# An antibody Fv against a DUF3791 protein

The surface covered by the starting antibody was a largely helical patch of hydrophobic and charged side chains, together with the nearby C-terminal tail. It belonged to a DUF3791 domain-containing protein from a Lachnospiraceae bacterium.

Target sequence: MKKESYKVIMILLVPKIVNLIMERKGLDEIHACQAFYNSDLYEKLEQEENDLWQLNAEELYGIFDRAKEPDAIPA

Starting heavy and light variable domains: VH: EVQLVESGGGLVQPGGSLRLSCAASGFGIIAYVIHWVRQAPGKGLEWVAATEVFYGKTTYADSVKGRFTISADTSKNTAYLQMNSLRAEDTAVYYCARGGDTSGSAFDYWGQGTLVTVSS VL: DIQMTQSPSSLSASVGDRVTITCRASQSISDDLAWYQQKPGKAPKLLIYSASSLQSGVPSRFSGSRSGTDFTLTISSLQPEDFATYYCQQYKRGATFGQGTKVEIK

Predicted complex (target, then binder):
């Protein structure tokens, strides 16, 4: 079922995204988890019907990273 | 295979409108920034507009602000450029391009371009 | 606004020549610079990103370097397929292209 695939994929994805946040933002695990779970990315990702769980961890991190960067797109 | 395909170009009179499409395949546009870049005949590249699709954030070059609108439809995996109040100086080949999935990325994939000609 | 000044605007070279093209940014852009190749009637193709990183599938005769706000694209031994127009582009803040350098056969 799609629901069971979603659960397995999320178990694998979330630690990867948190690790990317730790490495690239220089945050410890507690702060990286707080940043991730409070993000607009996580809000949408936890909604199975959005199909965001089909993205890889680098793509998901990219979405997360751009949340705070208003000049991430050309002026 | 990552691919971008533009469509919707053509001949239009000054003051007219056109909508360009950028159909993406091999990746989901929601994770990226989609750009429009144009090139007037015999001239260099000029950035036009961008949409950060997940957040819905858009930006425009000063030369097109108020006249052009970039948008995206994730269900069709397609970005659009609505061009209104067209002028002769808008005549160009219009490319769509993918920015990377991180802030401040180079444009790693480009479409083939679609020609827009604005003349009386 | 960040301006990119690219030089030369054109050059003539022979197969086997070493070719260098430069771009100067009007302010610091760190390593946020790309080089593109464009052949007539074709879309631009990414060659170099992050000032010096070679894009996958691009021949190793292409290289990029940075010194402060001066950036250089080098083709170590020009091949027939390298006759094209080259553009630099900053992506530190927004996107600004240089005016292009046309590399022609001598």
């Amino acid at each position: 079922m799609k629901k069971e695939s979603y659960k397995v994929i999320m178990i694998l994805l979330v630690p990867k995204i948190v690790n990317l946040i730790m490495e690239r933002k220089g945050l410890d695990e507690i702060h990286a988890c707080q940043a991730f779970y409070n993000s607009d990315l996580y809000e949408k990702l936890e909604q199975e019907e959005n199909d965001l769980w089909q993205l890889n961890a680098e793509e998901l991190y990219g979405i997360f990273d751009r949340a705070k960067e208003p000049d991430a797109i050309p002026a | 295979e990552v691919q971008l395909v533009e469509s919707g170009g053509g001949l239009v009179q000054p003051g007219g409108s056109l909508r360009l499409s950028c159909a993406a395949s091999g990746f989901g546009i929601i994770a990226y920034v989609i750009h429009w870049v144009r090139q007037a005949p015999g001239k260099g590249l000029e950035w036009v507009a961008a949409t950060e699709v997940f957040y819905g954030k858009t930006t425009y070059a000063d030369s097109v602000k108020g006249r052009f609108t970039i948008s995206a439809d994730t269900s069709k995996n397609t970005a659009y450029l609505q061009m209104n109040s067209l002028r002769a100086e808008d005549t160009a080949v219009y490319y769509c391009a993918r920015g990377g999935d991180t802030s401040g990325s180079a444009f790693d994939y480009w479409g083939q371009g679609t020609l827009v000609t604005v003349s009386s | 606004d960040i301006q990119m000044t690219q030089s030369p605007s054109s050059l003539s070279a022979s197969v086997g020549d070493r070719v260098t093209i430069t771009c100067r940014a009007s302010q610091s852009i760190s390593d946020d610079l790309a080089w593109y190749q464009q052949k007539p009637g074709k879309a631009p193709k990414l060659l170099i990103y992050s000032a010096s990183s070679l894009q996958s599938g691009v021949p190793s005769r292409f290289s990029g370097s940075r010194s402060g706000t001066d950036f250089t694209l080098t083709i170590s031994s020009l091949q027939p397929e390298d006759f094209a127009t080259y553009y630099c582009q900053q992506y530190k803040r927004g996107a600004t292209f240089g005016q292009g350098t046309k590399v022609e056969i001598k």

All structures and binding outcomes described here were predicted by computation rather than measured. Positions are numbered sequentially along each chain, not by an antibody convention. Each variant was made from the best design so far, called the template, and compared with it.

At the start, heavy CDR-H1 lay against target L52, L55, E59 and I63. Heavy CDR-H2 reached from target D40 to the tail, and all three heavy-chain loops met target R66.

## CDR-H2 around target R66

Checked in silico, Y to D at heavy position 55 looked like a large downgrade. Heavy Y55 had hydrogen-bonded to the backbone of target I63 and rested against target I63, R66 and A67. With aspartate, the antibody could not be placed reliably. A short, charged side chain probably could replace neither the ring nor its hydroxyl.

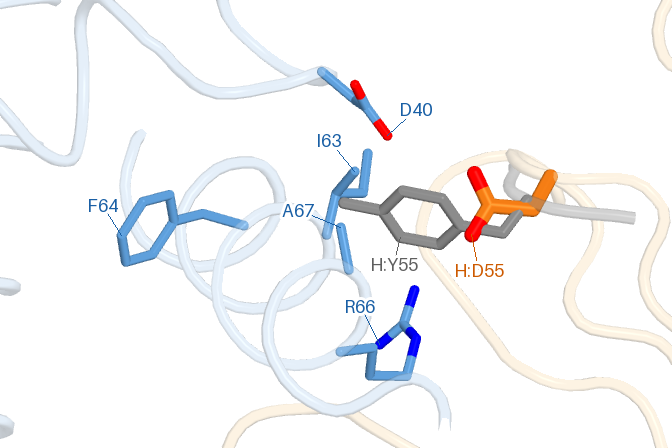
Y to D at heavy position 55 near target I63, R66 and A67, with the old side chain gray, the new one orange and target residues blue. These views use one predicted model apiece and draw its polar contacts as dashes; a bond that most other predictions lack is treated as absent in the text.

The prediction for E to D at heavy position 52 was that it strengthened binding, and this variant became the template. Both acids lay against target R66 and formed a salt bridge with it, but the binding pose shifted. Aspartate, one methylene shorter, may have let the partners settle together more comfortably while keeping the charge pair.

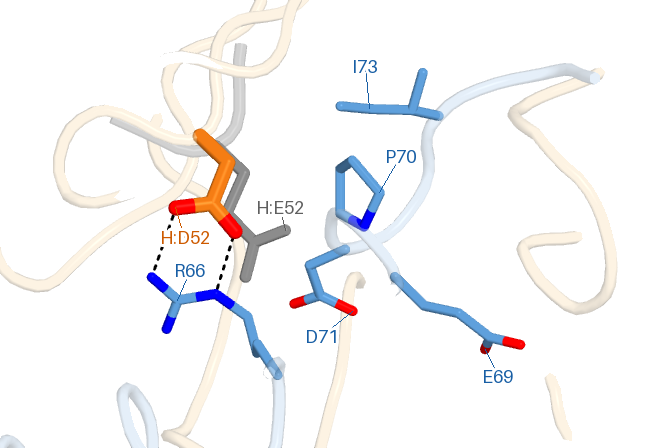
E to D at heavy position 52, with target R66, P70 and I73.

In the variant with D to L at heavy position 52, predicted binding was greatly diminished. The template had a salt bridge to target R66 here, whereas the variant found no dependable binding orientation. Leucine resembles aspartate in shape, which suggested that the charge mattered.

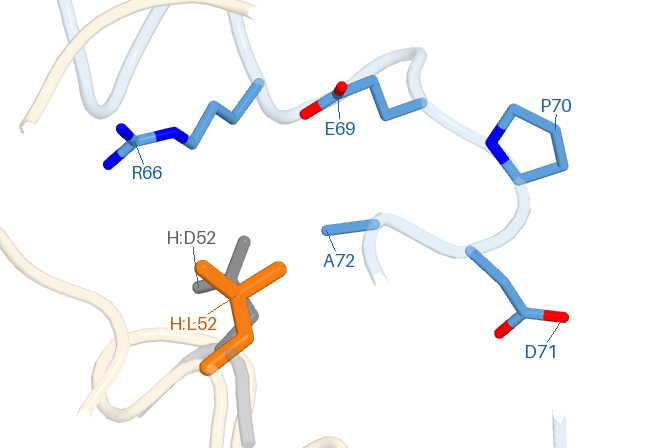
D to L at heavy position 52, with target R66, E69 and D71.

## The margins of CDR-H1 and CDR-H3

Computed binding after F to R at heavy position 27 was about the same, so the template kept phenylalanine. Heavy F27 had made no lasting contact. The arginine reached target Q54, but heavy A31 lost its contact with target L55, and the two effects may have cancelled.

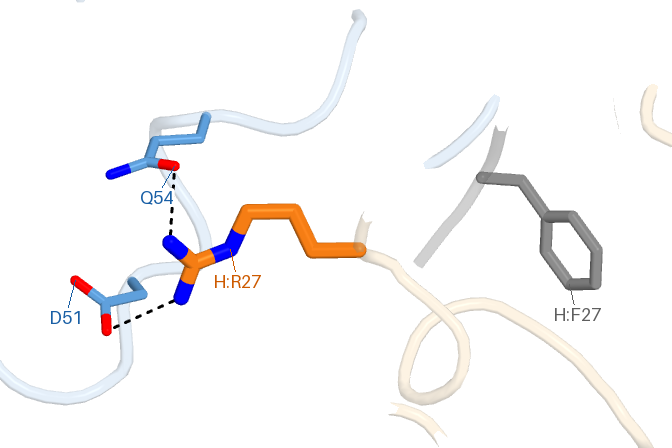
F to R at heavy position 27 near target D51 and Q54, with the old binder laid onto the new pose.

When F to L at heavy position 107 was modeled, the complex was essentially unaffected. Neither side chain consistently touched the target, and the mutation was not kept.

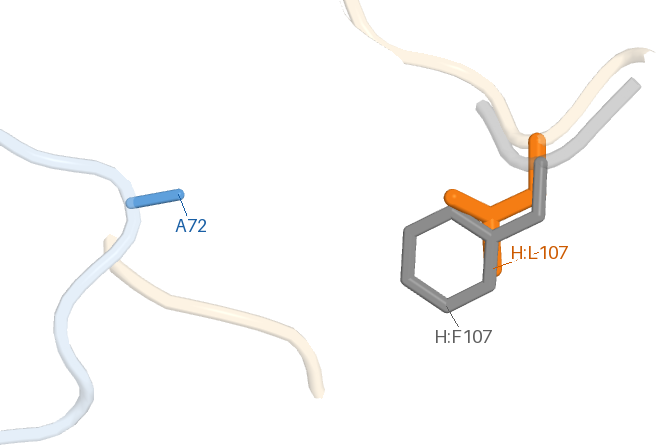
F to L at heavy position 107, with target A72.

## CDR-H2 and the other loops

The pairing of K to D at heavy position 57 with T to V at heavy position 102 was a predicted winner for binding, and both entered the template. Heavy K57 had rested on target P70, while heavy T102 had grazed target R24 and E58. Neither replacement made a persistent contact at this stage, so the contacts did not explain the gain, and neither mutation could be credited alone.

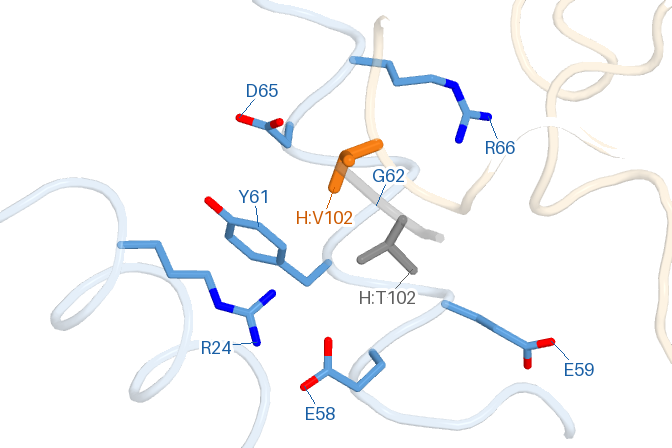
T to V at heavy position 102, with target R24, E58, E59 and D65.

Tested in silico, Y to F at heavy position 55 looked like a severe downgrade. The ring still lay against target I63, R66 and A67 and added target D40, but the hydrogen bond to the target I63 backbone was gone. Neighboring heavy F54 also exchanged target L41 for L52. Since only a hydroxyl had been removed, that group probably anchored the loop in a way packing alone could not.

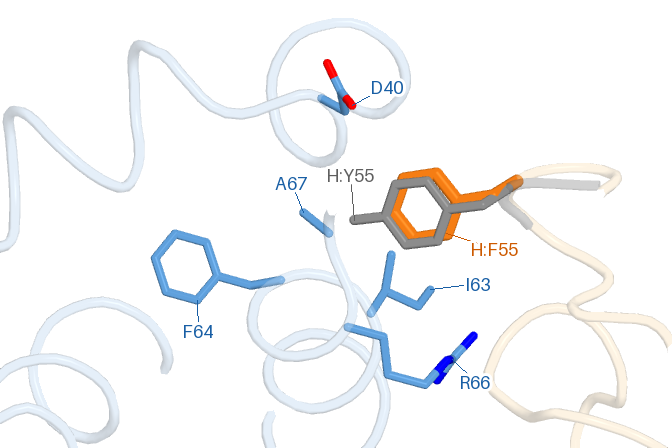
Y to F at heavy position 55, with target D40, I63, R66 and A67.

The prediction for D to E at heavy position 52 with G to L at light position 94 was weaker binding. The glutamate kept the salt bridge to target R66 and added packing against it. Light G94 had brushed target A75, while leucine found no regular partner. The loss agreed with the earlier preference for aspartate, although the light-chain mutation may have contributed.

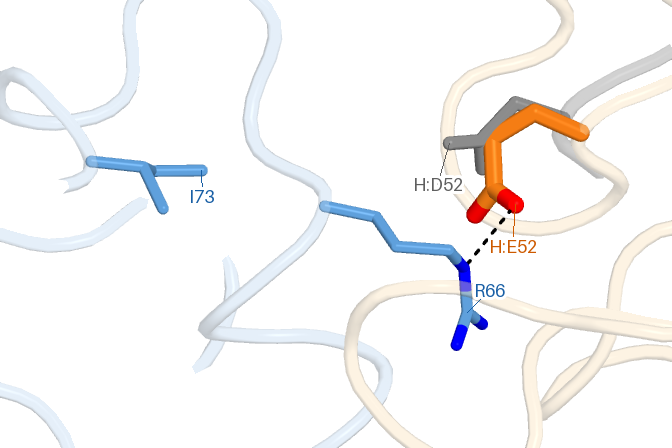
D to E at heavy position 52, with target R66 and I73.

## CDR-H1 and the tip of CDR-H2

In the variant with I to S at heavy position 30 and F to Y at heavy position 54, modeled binding was sharply diminished. Serine gave up the isoleucine's contact with target L52. Heavy F54 had nestled among target D40, L41, K44 and I63, of which tyrosine retained only I63. Both mutations put hydroxyls into nonpolar positions, and their shares of the loss could not be separated.

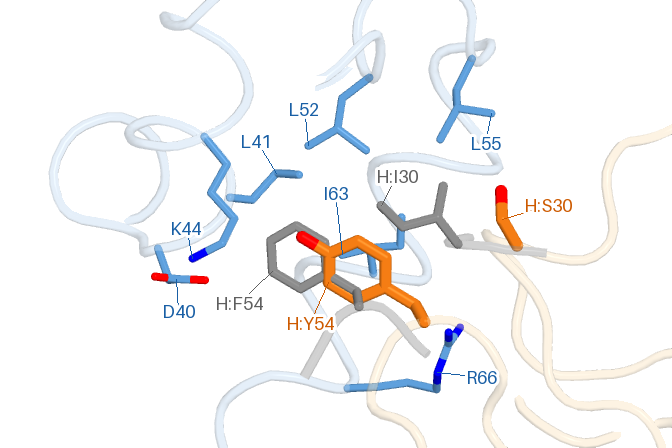
I to S at heavy position 30 and F to Y at heavy position 54, with target L41, K44, L52 and I63.

Predicted binding after G to K at heavy position 28 was stronger, and the lysine was carried forward. Glycine had offered no stable contact, whereas lysine lay against target L55, plausibly through its long hydrocarbon stem. This apparently outweighed the loss of contact between heavy A31 and target I63.

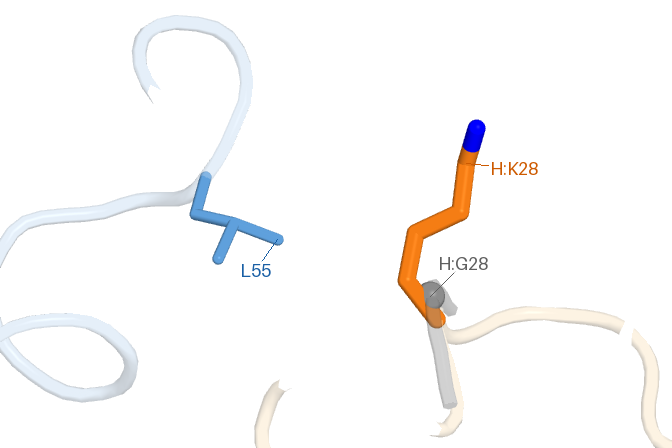
G to K at heavy position 28, with target L55.

When I to P at heavy position 30 was modeled, the complex was strongly destabilized. Packing against target L52 gave way to a backbone hydrogen bond with target R66. Heavy F54 picked up target L52, but heavy Y32 lost its hydrogen bond to target E59. Proline restricts the backbone, so it may have distorted the loop as well as removing a useful side chain.

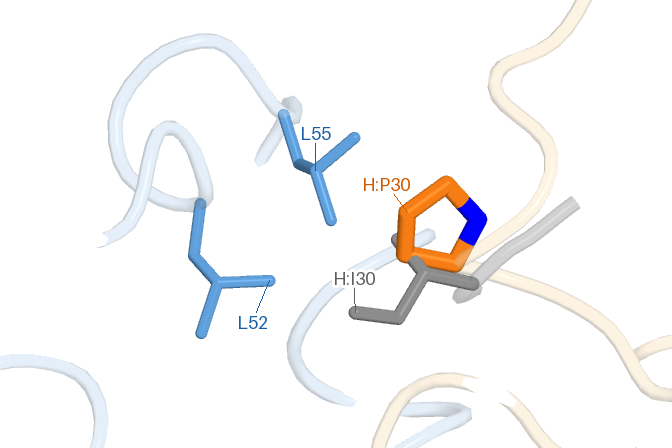
I to P at heavy position 30, with target L52 and L55.

The mutation F to T at heavy position 54 was a predicted loser by a wide margin. Threonine kept target K44 and I63 and hydrogen-bonded to target R66, but lost target D40 and L41. Heavy Y55 traded target R66 for D40 and K44, and heavy I30 gained target L55. These new contacts apparently could not substitute for a large nonpolar ring.

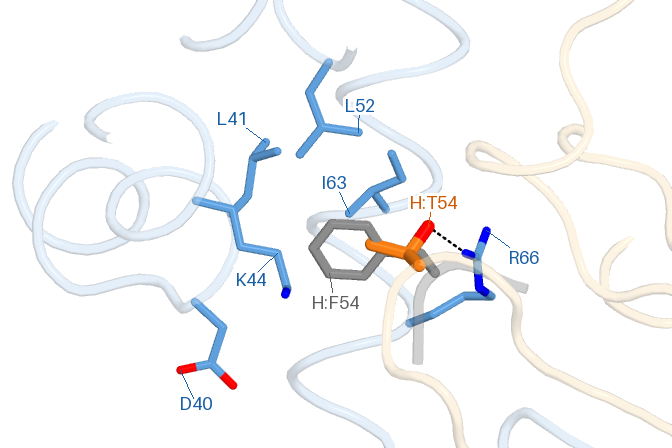
F to T at heavy position 54, with target D40, L41, K44, I63 and R66.

Checked in silico on the current template, F to R at heavy position 27 looked like an upgrade and was retained. Where phenylalanine had no regular partner, arginine now formed a salt bridge with target E59, and heavy K28 gained a hydrogen bond to target Q54. The same mutation had been neutral before heavy positions 28, 57 and 102 changed. Its value thus seemed to depend on context, perhaps on the adjacent lysine.

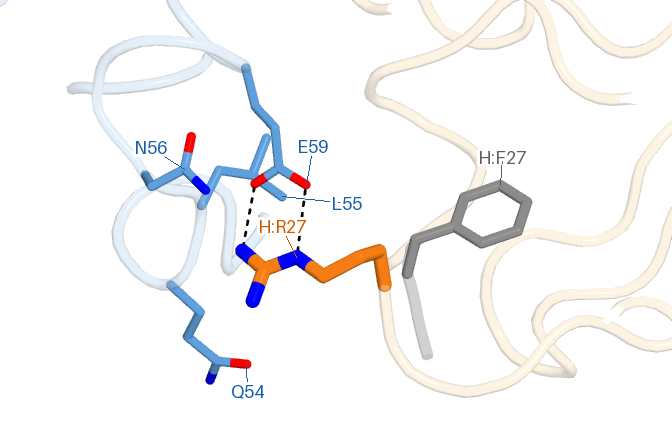
F to R at heavy position 27, with target Q54, L55, N56 and E59.

## Along the target helix from E59 to R66

The prediction for V to D at heavy position 33 with F to S at heavy position 54 was much weaker binding. Aspartate turned the valine's packing against target R66 into a salt bridge. Serine kept target I63 and made a backbone hydrogen bond to target K44, which heavy Y55 now touched too, but it lost target D40 and L41. The threonine variant made the missing ring a likely cause, though the aspartate's own effect remained unknown.

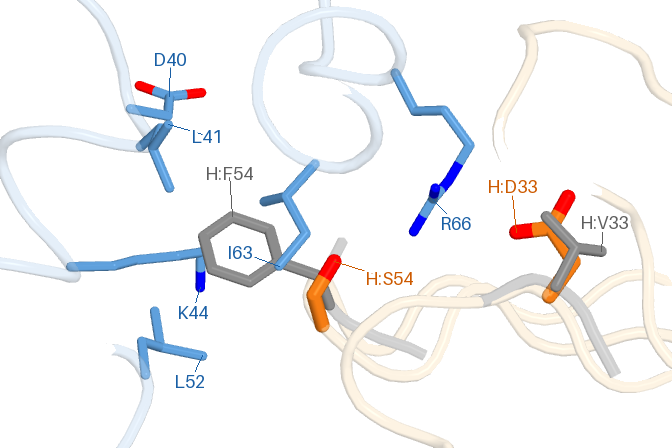
V to D at heavy position 33 and F to S at heavy position 54, with target L41, K44, I63 and R66.

In the variant with D to K at heavy position 101, computed binding was roughly preserved, and the template stayed unchanged. The aspartate no longer had a consistent partner, and lysine only skimmed target E58 and G62. Such loose contact probably explained why a charge reversal was tolerated.

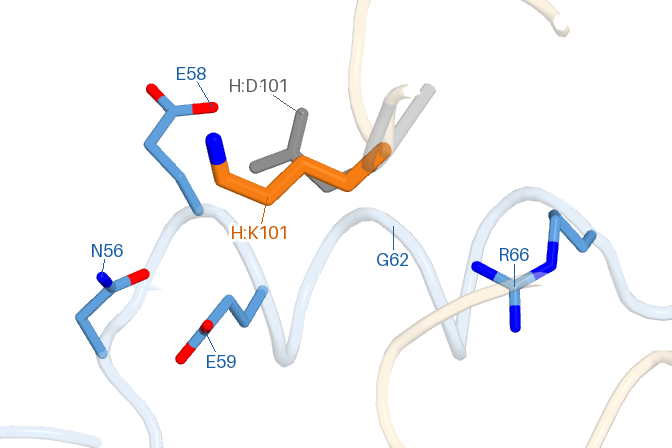
D to K at heavy position 101, with target E58, E59 and G62.

Modeled binding after Y to N at heavy position 55 was weaker. Asparagine kept neither the hydrogen bond to the target I63 backbone nor the packing against target I63, R66 and A67. It can donate hydrogen bonds but was probably too short to reach. The contacts did not explain why it cost less than phenylalanine had on an earlier template.

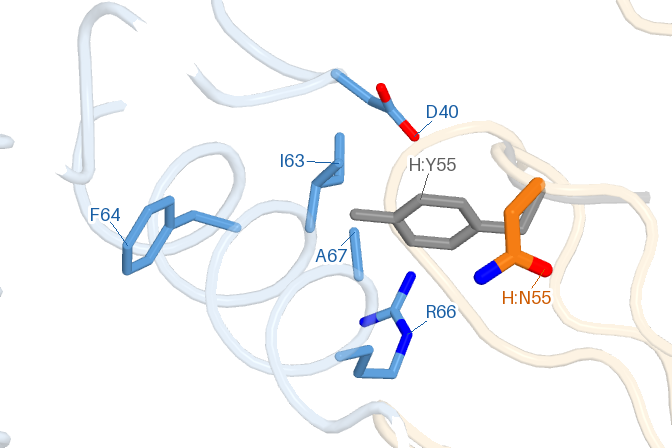
Y to N at heavy position 55, with target I63, R66 and A67.

## The whole interface

The best design carried five heavy-chain mutations: F to R at position 27, G to K at 28, E to D at 52, K to D at 57 and T to V at 102. Its predicted binding was far better than that of the starting antibody, and its interface was modeled with confidence.

Final sequences: VH: EVQLVESGGGLVQPGGSLRLSCAASGRKIIAYVIHWVRQAPGKGLEWVAATDVFYGDTTYADSVKGRFTISADTSKNTAYLQMNSLRAEDTAVYYCARGGDVSGSAFDYWGQGTLVTVSS VL: DIQMTQSPSSLSASVGDRVTITCRASQSISDDLAWYQQKPGKAPKLLIYSASSLQSGVPSRFSGSRSGTDFTLTISSLQPEDFATYYCQQYKRGATFGQGTKVEIK

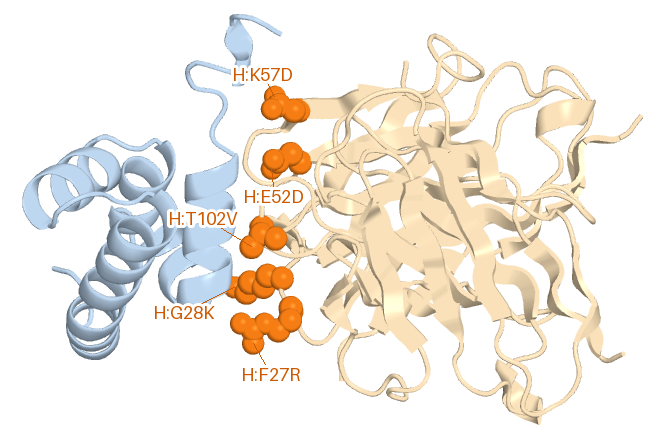
The final complex, with the target pale blue, the binder pale orange and the side chains that differ from the start as orange spheres.

The predictions favored an interface built around three CDR-H2 side chains. Heavy position 52 called for an acid, preferably aspartate, to pair with target R66. Heavy position 54 called for phenylalanine against target D40, L41, K44 and I63, and heavy position 55 for tyrosine, whose hydroxyl could reach the target I63 backbone.

In CDR-H1, they favored hydrophobic heavy I30 on target L52, with long basic residues nearby: heavy K28 at target Q54 and L55 and, in that setting, heavy R27 at target E59. Heavy D57, which touched target K68 in the final model, and heavy V102 were supported only as a pair. Heavy positions 101 and 107 each tolerated the one replacement tried.

The predictions argued against removing the charge at heavy position 52, the ring at 54 or the hydroxyl at 55, and against proline at 30, even where such a change brought new contacts.